The target was a DUF86 domain-containing protein from Lunatimonas, with the sequence: MKKFNDRESLAAVSALLVAVQRSIQYVRENSMEDFFQNEMLREAIFYQLFVISEKIGSVDRFFLDRYDYPWYQLTSFRKLMFNEKFDIRLEAVWQMIEKDFPNLEKTLLLMKSKEFPNRVS

The starting design was a 70-residue minibinder, with the sequence: MSGLDLSDEQIEEILKIKREIVEENPSQFGGEPSEEFVNRLVSVFGLFIPGEYEDYYEFKKEIYEEILNA

Co-folded model of the target and the binder:
Amino acid sequence: MKKFNDRESLAAVSALLVAVQRSIQYVRENSMEDFFQNEMLREAIFYQLFVISEKIGSVDRFFLDRYDYPWYQLTSFRKLMFNEKFDIRLEAVWQMIEKDFPNLEKTLLLMKSKEFPNRVS
Amino acid sequence: MSGLDLSDEQIEEILKIKREIVEENPSQFGGEPSEEFVNRLVSVFGLFIPGEYEDYYEFKKEIYEEILNA
Repeated sequence: MKKFNDRESLAAVSALLVAVQRSIQYVRENSMEDFFQNEMLREAIFYQLFVISEKIGSVDRFFLDRYDYPWYQLTSFRKLMFNEKFDIRLEAVWQMIEKDFPNLEKTLLLMKSKEFPNRVS
Repeated sequence: MSGLDLSDEQIEEILKIKREIVEENPSQFGGEPSEEFVNRLVSVFGLFIPGEYEDYYEFKKEIYEEILNA
């Protein structure tokens, strides 16, 4: 196992955590109506989703496969978010962050602590 | 019937993306299509196709069995 791959994966997991935590904070501090009416809030949330879709590809599959989470949802977001044949559903995005991202945060925290213990403890 | 009114081009794109997801995630999509297989794909595409989440999940399962099964 190469230490370089571990360092890149840790950096990606850390960046993912920040983006996920920011997304949760935005949903916690605002309302779904704010999301529909406030372009700045939408752009902030969409930027975090873009970061997530990019950084998930930098985590070695070795680490992802050890945790029961639908990682394919995050990588697939990039395939659909920028696809001209589809429109993103704002209500569904809001509900995903509100209902699913807390488990994503928990999973990433566990991965970081278990797989990279010398760097998080 | 819900608003699951997809063009031929959208269906082709769904099939392309489904193939990519299955190939990229063999640990989660290995084996024969099942209820869980369909549910996983619905969780991806549900962000982009109109309808109520609860009604959409049940309805989408029927449509995805027609579109996503060989």

The site combined a helical surface of the target, bearing Tyr72, Lys79 and Leu80, with a loop and a short strand running from Phe86 to Ile88. In the starting model, the binder's first helix stretched from target Lys85 to Tyr72, while its second helix and the following strand brought binder residues 44 to 49 against a largely hydrophobic patch. All structures and binding effects described here were computed and would need confirmation by experiment. Each mutant was built from and compared with the best design so far, termed the reference.

The p.Phe48Thr/p.Gly51Asn mutant was predicted to be a far weaker binder than the starting design. Binder Phe48 had nestled among target Leu80, Met81, Phe86 and Ile88, whereas Gly51 had no persistent partner, and the mutant could not be placed reliably. A small, polar threonine probably could not fill the ring's hydrophobic space, although the substitutions were not tested separately.

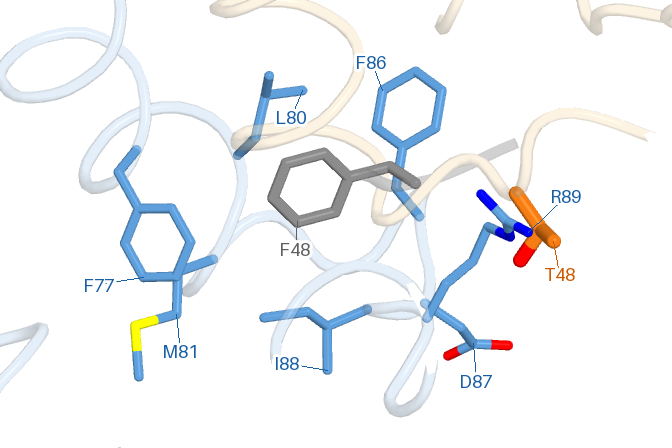
The p.Phe48Thr substitution, with the old side chain in gray, the new one in orange, and target residues including Leu80, Met81, Phe86 and Ile88 in blue. Dashes in these pictures mark polar contacts in a single prediction; the text follows the consensus of the predictions, so the two can differ.

The computed binding call for p.Gln10Glu was a gain, and this mutant became the reference. In the binder's first helix, Gln10 had hydrogen-bonded to the backbone of target Lys85 and rested against Phe86. Glutamate only grazed Lys85, and binder Glu13 lost its contact with Phe86. However, binder Phe45 and Pro50 now met that ring, and Ile49 formed a backbone hydrogen bond with target Asp87. The benefit may have come from this closer strand pairing, perhaps helped by a negative charge near the lysine.

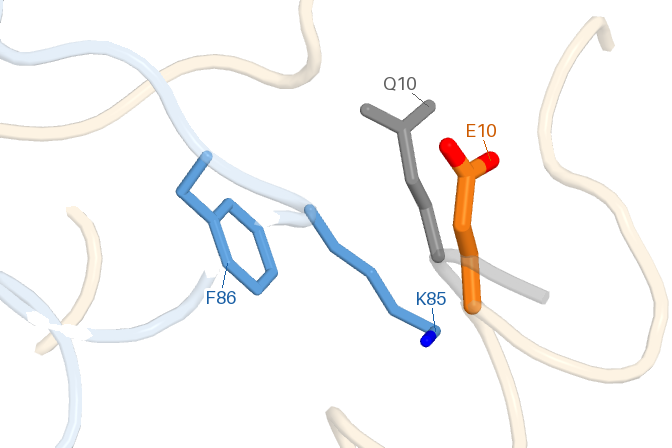
The p.Gln10Glu substitution beside target Lys85 and Phe86.

The p.Asn25Phe substitution greatly weakened predicted binding. Asn25, late in the binder's first helix, had hydrogen-bonded to target Arg61 and lain against Tyr72. A phenyl ring cannot make that bond, but with no dependable model of the mutant complex, the cause remained uncertain.

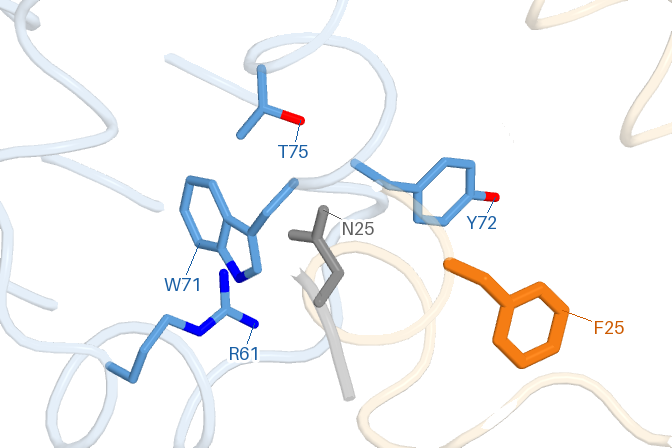
The p.Asn25Phe substitution with target Arg61, Trp71, Tyr72 and Thr75.

The p.Phe45Tyr mutant was expected to bind more weakly than the reference. Either ring, projecting from the binder's second helix, touched target Leu80 and Phe86. Nearby, target Phe77 exchanged binder Leu47 for Phe48 as a partner, and binder Val44 reached target Gln73. The added hydroxyl may have been poorly accommodated in these nonpolar surroundings.

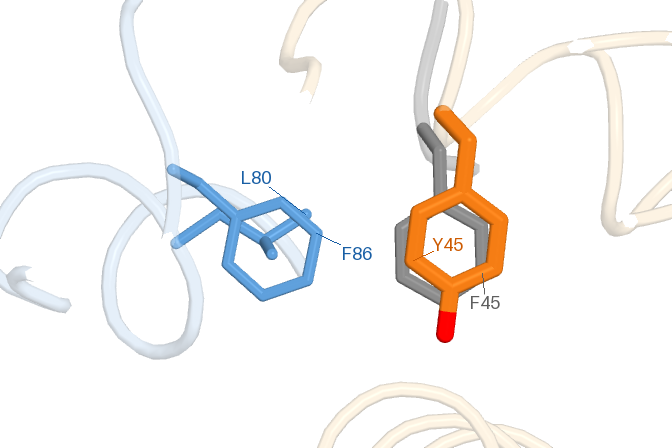
The p.Phe45Tyr substitution beside target Leu80 and Phe86.

For p.Gln28Glu/p.Phe29His, the prediction was a large loss of binding. At the end of the binder's first helix, Gln28 had hydrogen-bonded to the backbone of target Tyr69 and Tyr72 and touched Trp71, while Phe29 leaned on Tyr72. No reliable arrangement emerged for the mutant. Glutamate lacks glutamine's hydrogen-bond donor and histidine is more polar than phenylalanine, so either change could have contributed.

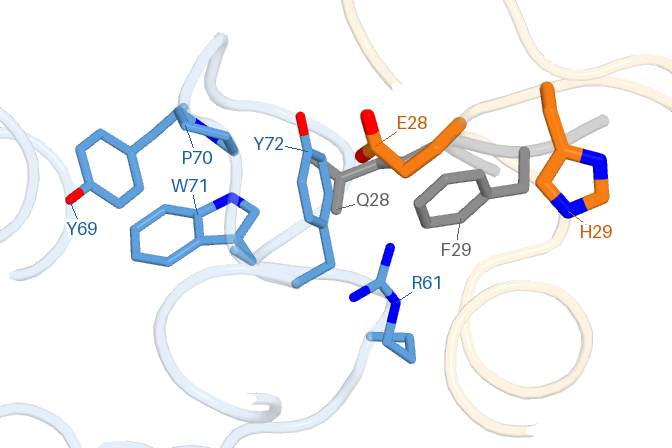
The p.Gln28Glu/p.Phe29His substitutions with target residues including Tyr69, Trp71 and Tyr72.

Introducing p.Arg40Glu sharply reduced modelled binding. Arg40, in the binder's second helix, had lain against target Tyr72, and its replacement left the binder's position uncertain. Arginine's long, positively charged side chain suits an aromatic face, and a shorter, negative one was probably a poor substitute.

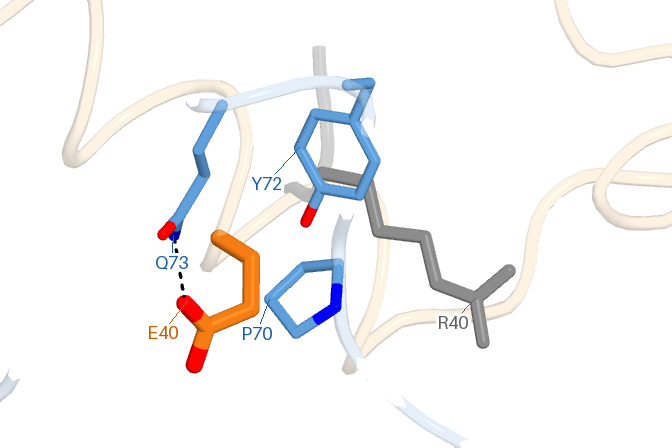
The p.Arg40Glu substitution near target Pro70, Tyr72 and Gln73.

The p.Asn25Phe/p.Phe37Tyr mutant was computed to be a weaker binder than the reference. Neither new side chain engaged the target consistently, and the binder shifted. Its Glu13 and Ile14 parted from target Asn83 and Phe86, while its Phe45 backbone, Leu47 and Phe48 gained contacts with target Arg89, Gln73 and Phe77, respectively. Tyr37, in the binder's second helix, thus appeared to soften the penalty of p.Asn25Phe alone by some indirect route.

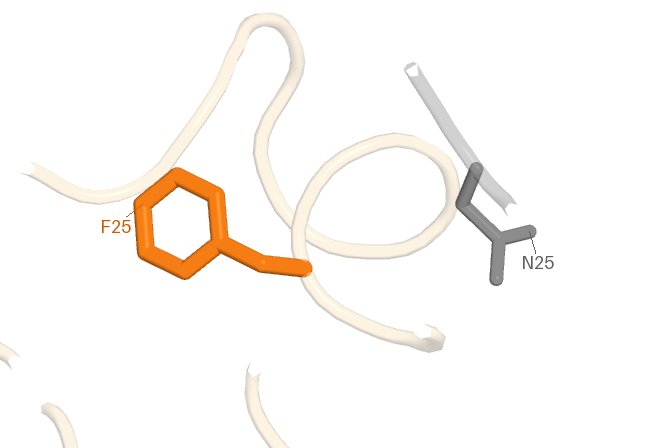
The p.Asn25Phe substitution of the p.Asn25Phe/p.Phe37Tyr mutant, with no target residue near enough to draw.

The computed outcome for p.Ile21Thr was a large loss of binding. Ile21, in the binder's first helix, had fitted against target Ser76 and Lys79, and the mutant had no well-defined placement. The smaller, more polar threonine probably offered too little nonpolar surface to this part of the target helix.

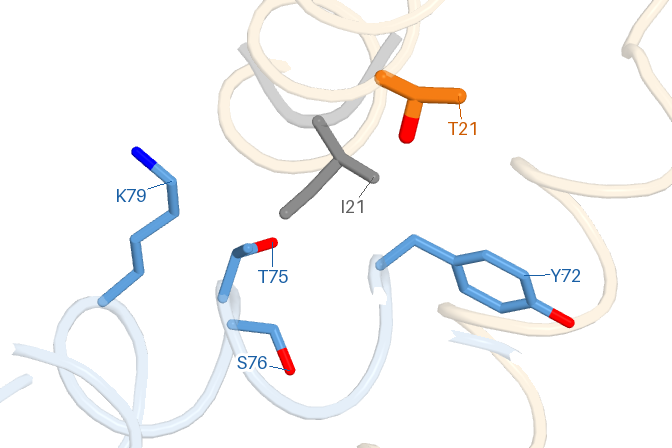
The p.Ile21Thr substitution with target Tyr72, Thr75, Ser76 and Lys79.

The p.Ser27Tyr substitution was predicted to weaken binding severely. Ser27, near the end of the binder's first helix, had hydrogen-bonded to target Asp65. Tyrosine carries its hydroxyl much farther out on a bulky ring and plausibly could not preserve that geometry, though the mutant complex was too uncertain to show this.

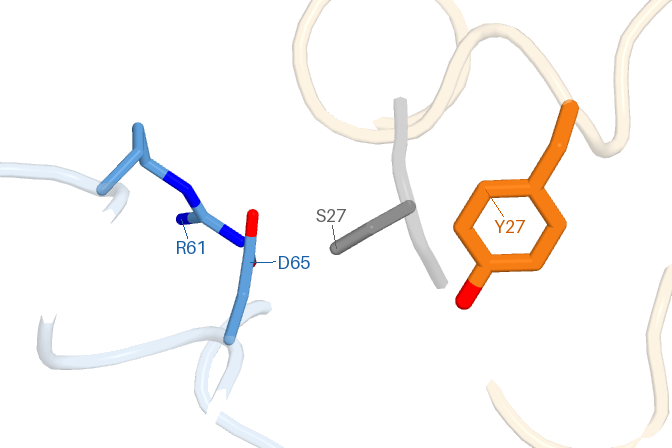
The p.Ser27Tyr substitution near target Arg61 and Asp65.

The p.Ile21Lys mutant was modelled as a far weaker binder than the reference. It put a positive charge where binder Ile21 had met target Ser76 and Lys79, and no credible complex resulted. Repulsion from Lys79 may have contributed, but the similar result with threonine suggested a need for isoleucine's hydrophobic fit.

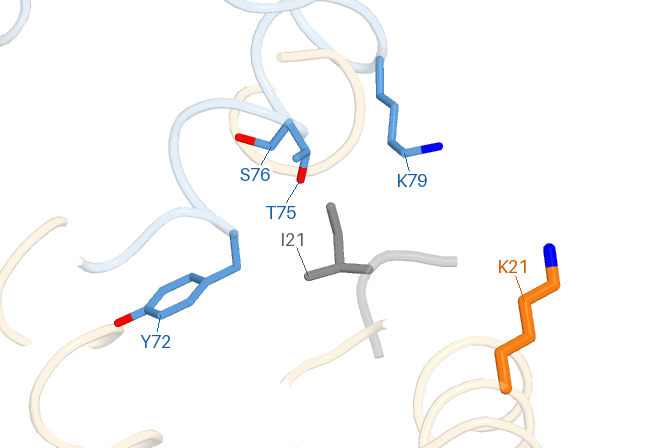
The p.Ile21Lys substitution with target Tyr72, Thr75, Ser76 and Lys79.

The predicted binding call for p.Phe29Leu was a loss. Leucine kept the contact with target Tyr72, while binder Val44 gained target Gln73 and binder Phe45 lost target Phe86. An aliphatic side chain could apparently occupy the position, but perhaps matched the tyrosine less well than another flat ring.

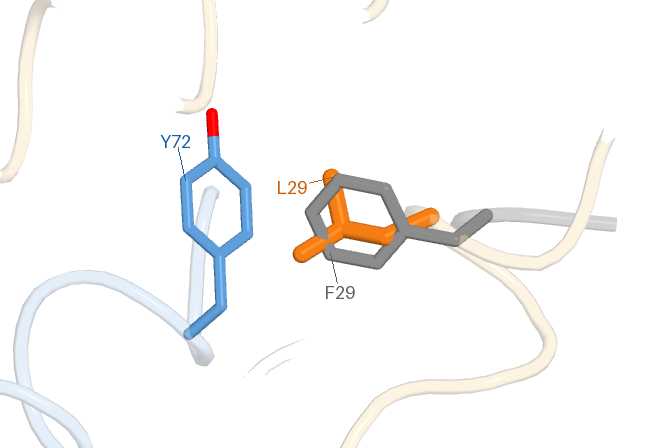
The p.Phe29Leu substitution beside target Tyr72.

The p.Phe29Ile substitution greatly reduced computed binding. With binder Phe29 no longer against target Tyr72, the complex could not be modelled with confidence. Isoleucine branches closer to the backbone than leucine does, so its larger penalty suggested that shape mattered as well as hydrophobicity.

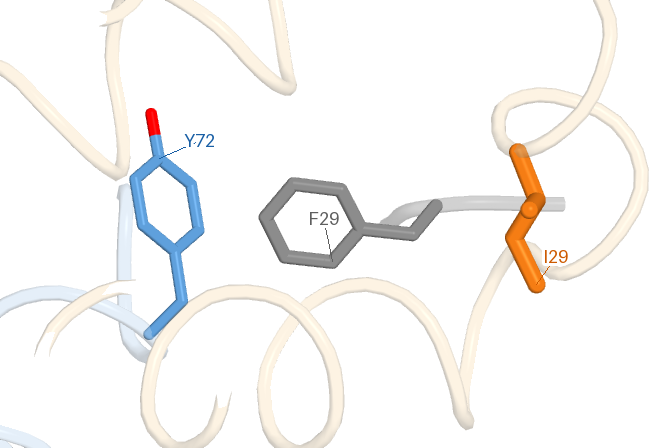
The p.Phe29Ile substitution beside target Tyr72.

The p.Ile17Glu/p.Leu47Val mutant was expected to bind far more weakly than the reference. Binder Ile17 had touched target Lys79 and Leu80. Binder Leu47 had sat among target Phe77, Ala92, Val93 and Met96, its backbone hydrogen-bonded to that of Arg89. The mutant found no convincing orientation, which could reflect a charge beside Leu80, valine's shorter reach into the pocket, or both.

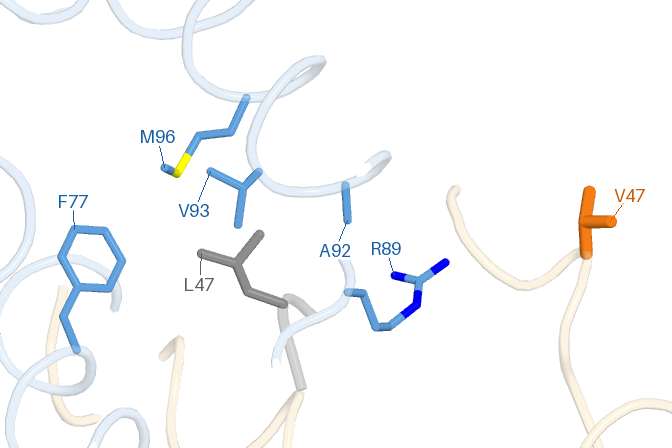
The p.Leu47Val substitution among target Phe77, Arg89, Ala92, Val93 and Met96.

For p.Phe48Lys/p.Ile49Tyr, the modelled result was a large loss of binding. In the binder's strand, Phe48 had occupied the patch around target Leu80 and Ile88, while Ile49 paired with the backbone of target Asp87 and touched Arg89. The mutant's placement was unresolved. Burying lysine there would probably be costly, although a contribution from the bulkier tyrosine could not be excluded.

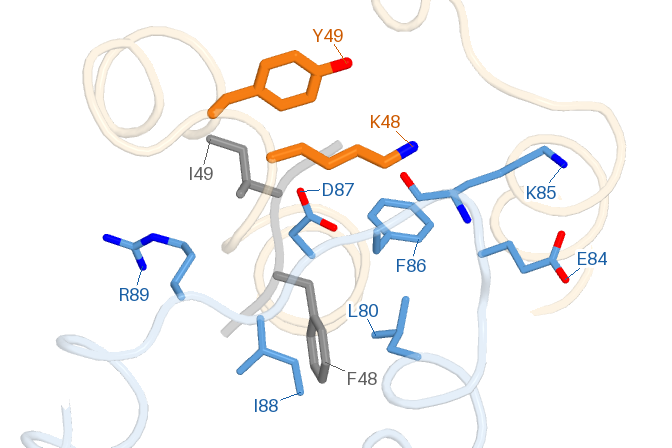
The p.Phe48Lys/p.Ile49Tyr substitutions with target Leu80 and the stretch from Glu84 to Arg89.

Together, p.Lys16Arg/p.Asn25Phe greatly improved predicted binding, and this mutant, retaining p.Gln10Glu, became the reference. Neither new first-helix residue made lasting contact with the target, so binder Asn25's bond to target Arg61 was gone. The binder shifted, withdrawing its Glu13 and Ile14 from target Asn83 and Phe86 and bringing its Leu4 and Ser43 against target Phe36 and Tyr72. Binder Asp5 also approached the like-charged target Glu91. Since p.Asn25Phe alone had been strongly unfavorable, binder Arg16 made the difference in that background, but it was never tested alone and the contacts did not reveal how it acted.

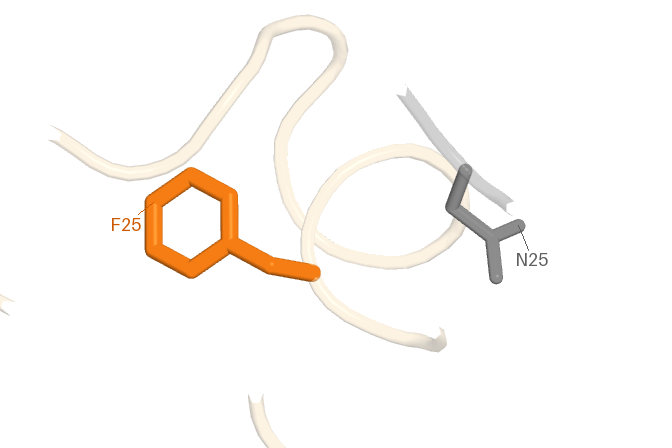
The p.Asn25Phe substitution of the p.Lys16Arg/p.Asn25Phe mutant, with no target residue near enough to draw.

The p.Gln28Glu/p.Glu52Pro mutant was predicted to be a far weaker binder than this new reference. Binder position 28 now had no stable target contact as either residue. In the loop after the binder's strand, Glu52 had formed a backbone hydrogen bond with target Glu84, which proline merely brushed. Proline lacks an amide hydrogen and restricts the backbone, offering a plausible explanation, though its effect was not isolated.

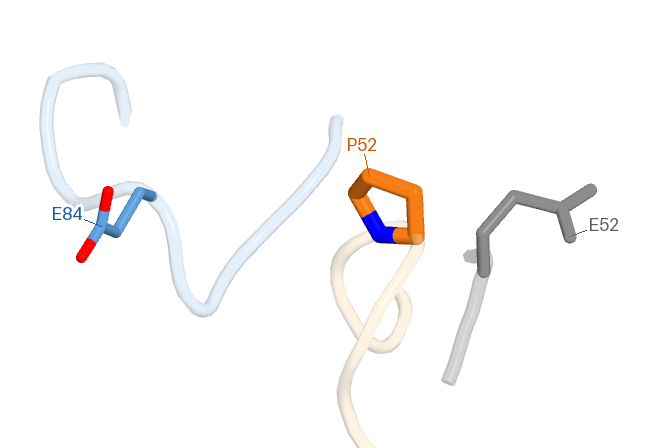
The p.Glu52Pro substitution beside target Glu84.

The best design overall carried p.Gln10Glu/p.Lys16Arg/p.Asn25Phe and was predicted to bind far better than the starting design, with a confidently modelled interface. Its sequence was: MSGLDLSDEEIEEILRIKREIVEEFPSQFGGEPSEEFVNRLVSVFGLFIPGEYEDYYEFKKEIYEEILNA

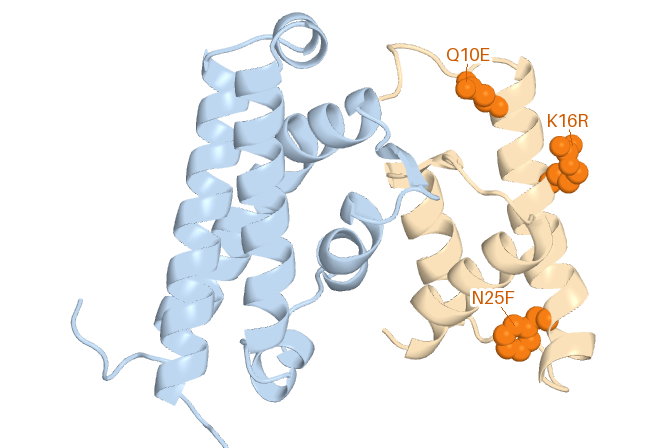
The final complex, with the target in pale blue, the binder in pale orange, and the side chains of p.Gln10Glu/p.Lys16Arg/p.Asn25Phe as orange spheres.

For this target, the predictions favored large hydrophobic side chains beside a backbone free to hydrogen-bond. In the final model, binder Leu47 lay against target Phe77, Ala92 and Met96, and binder Phe48 against target Phe77, Leu80, Phe86 and Ile88. Backbone groups between binder Phe45 and Glu52 bonded to target Arg89, Asp87, Lys85 and Glu84. Around this core, binder Arg40, Ser43 and Val44 covered target Tyr72. The binder's third helix, untested by substitution, set the nonpolar Phe59 and Ile63 against target Phe86 and the acidic Glu62 in a salt bridge with target Lys85.

The predictions disfavored a hydroxyl on binder Phe45 and an acid at position 40. On the evidence of double mutants only, they also argued against polar or charged residues at 48, a shorter side chain at 47 and proline at 52. While the binder's first helix lay on the target, they preferred isoleucine at 21, serine at 27 and phenylalanine at 29, but that helix made no steady contacts in the final model, so these preferences may not transfer. Binder Phe25 was favored only alongside Arg16, which supported keeping the two together.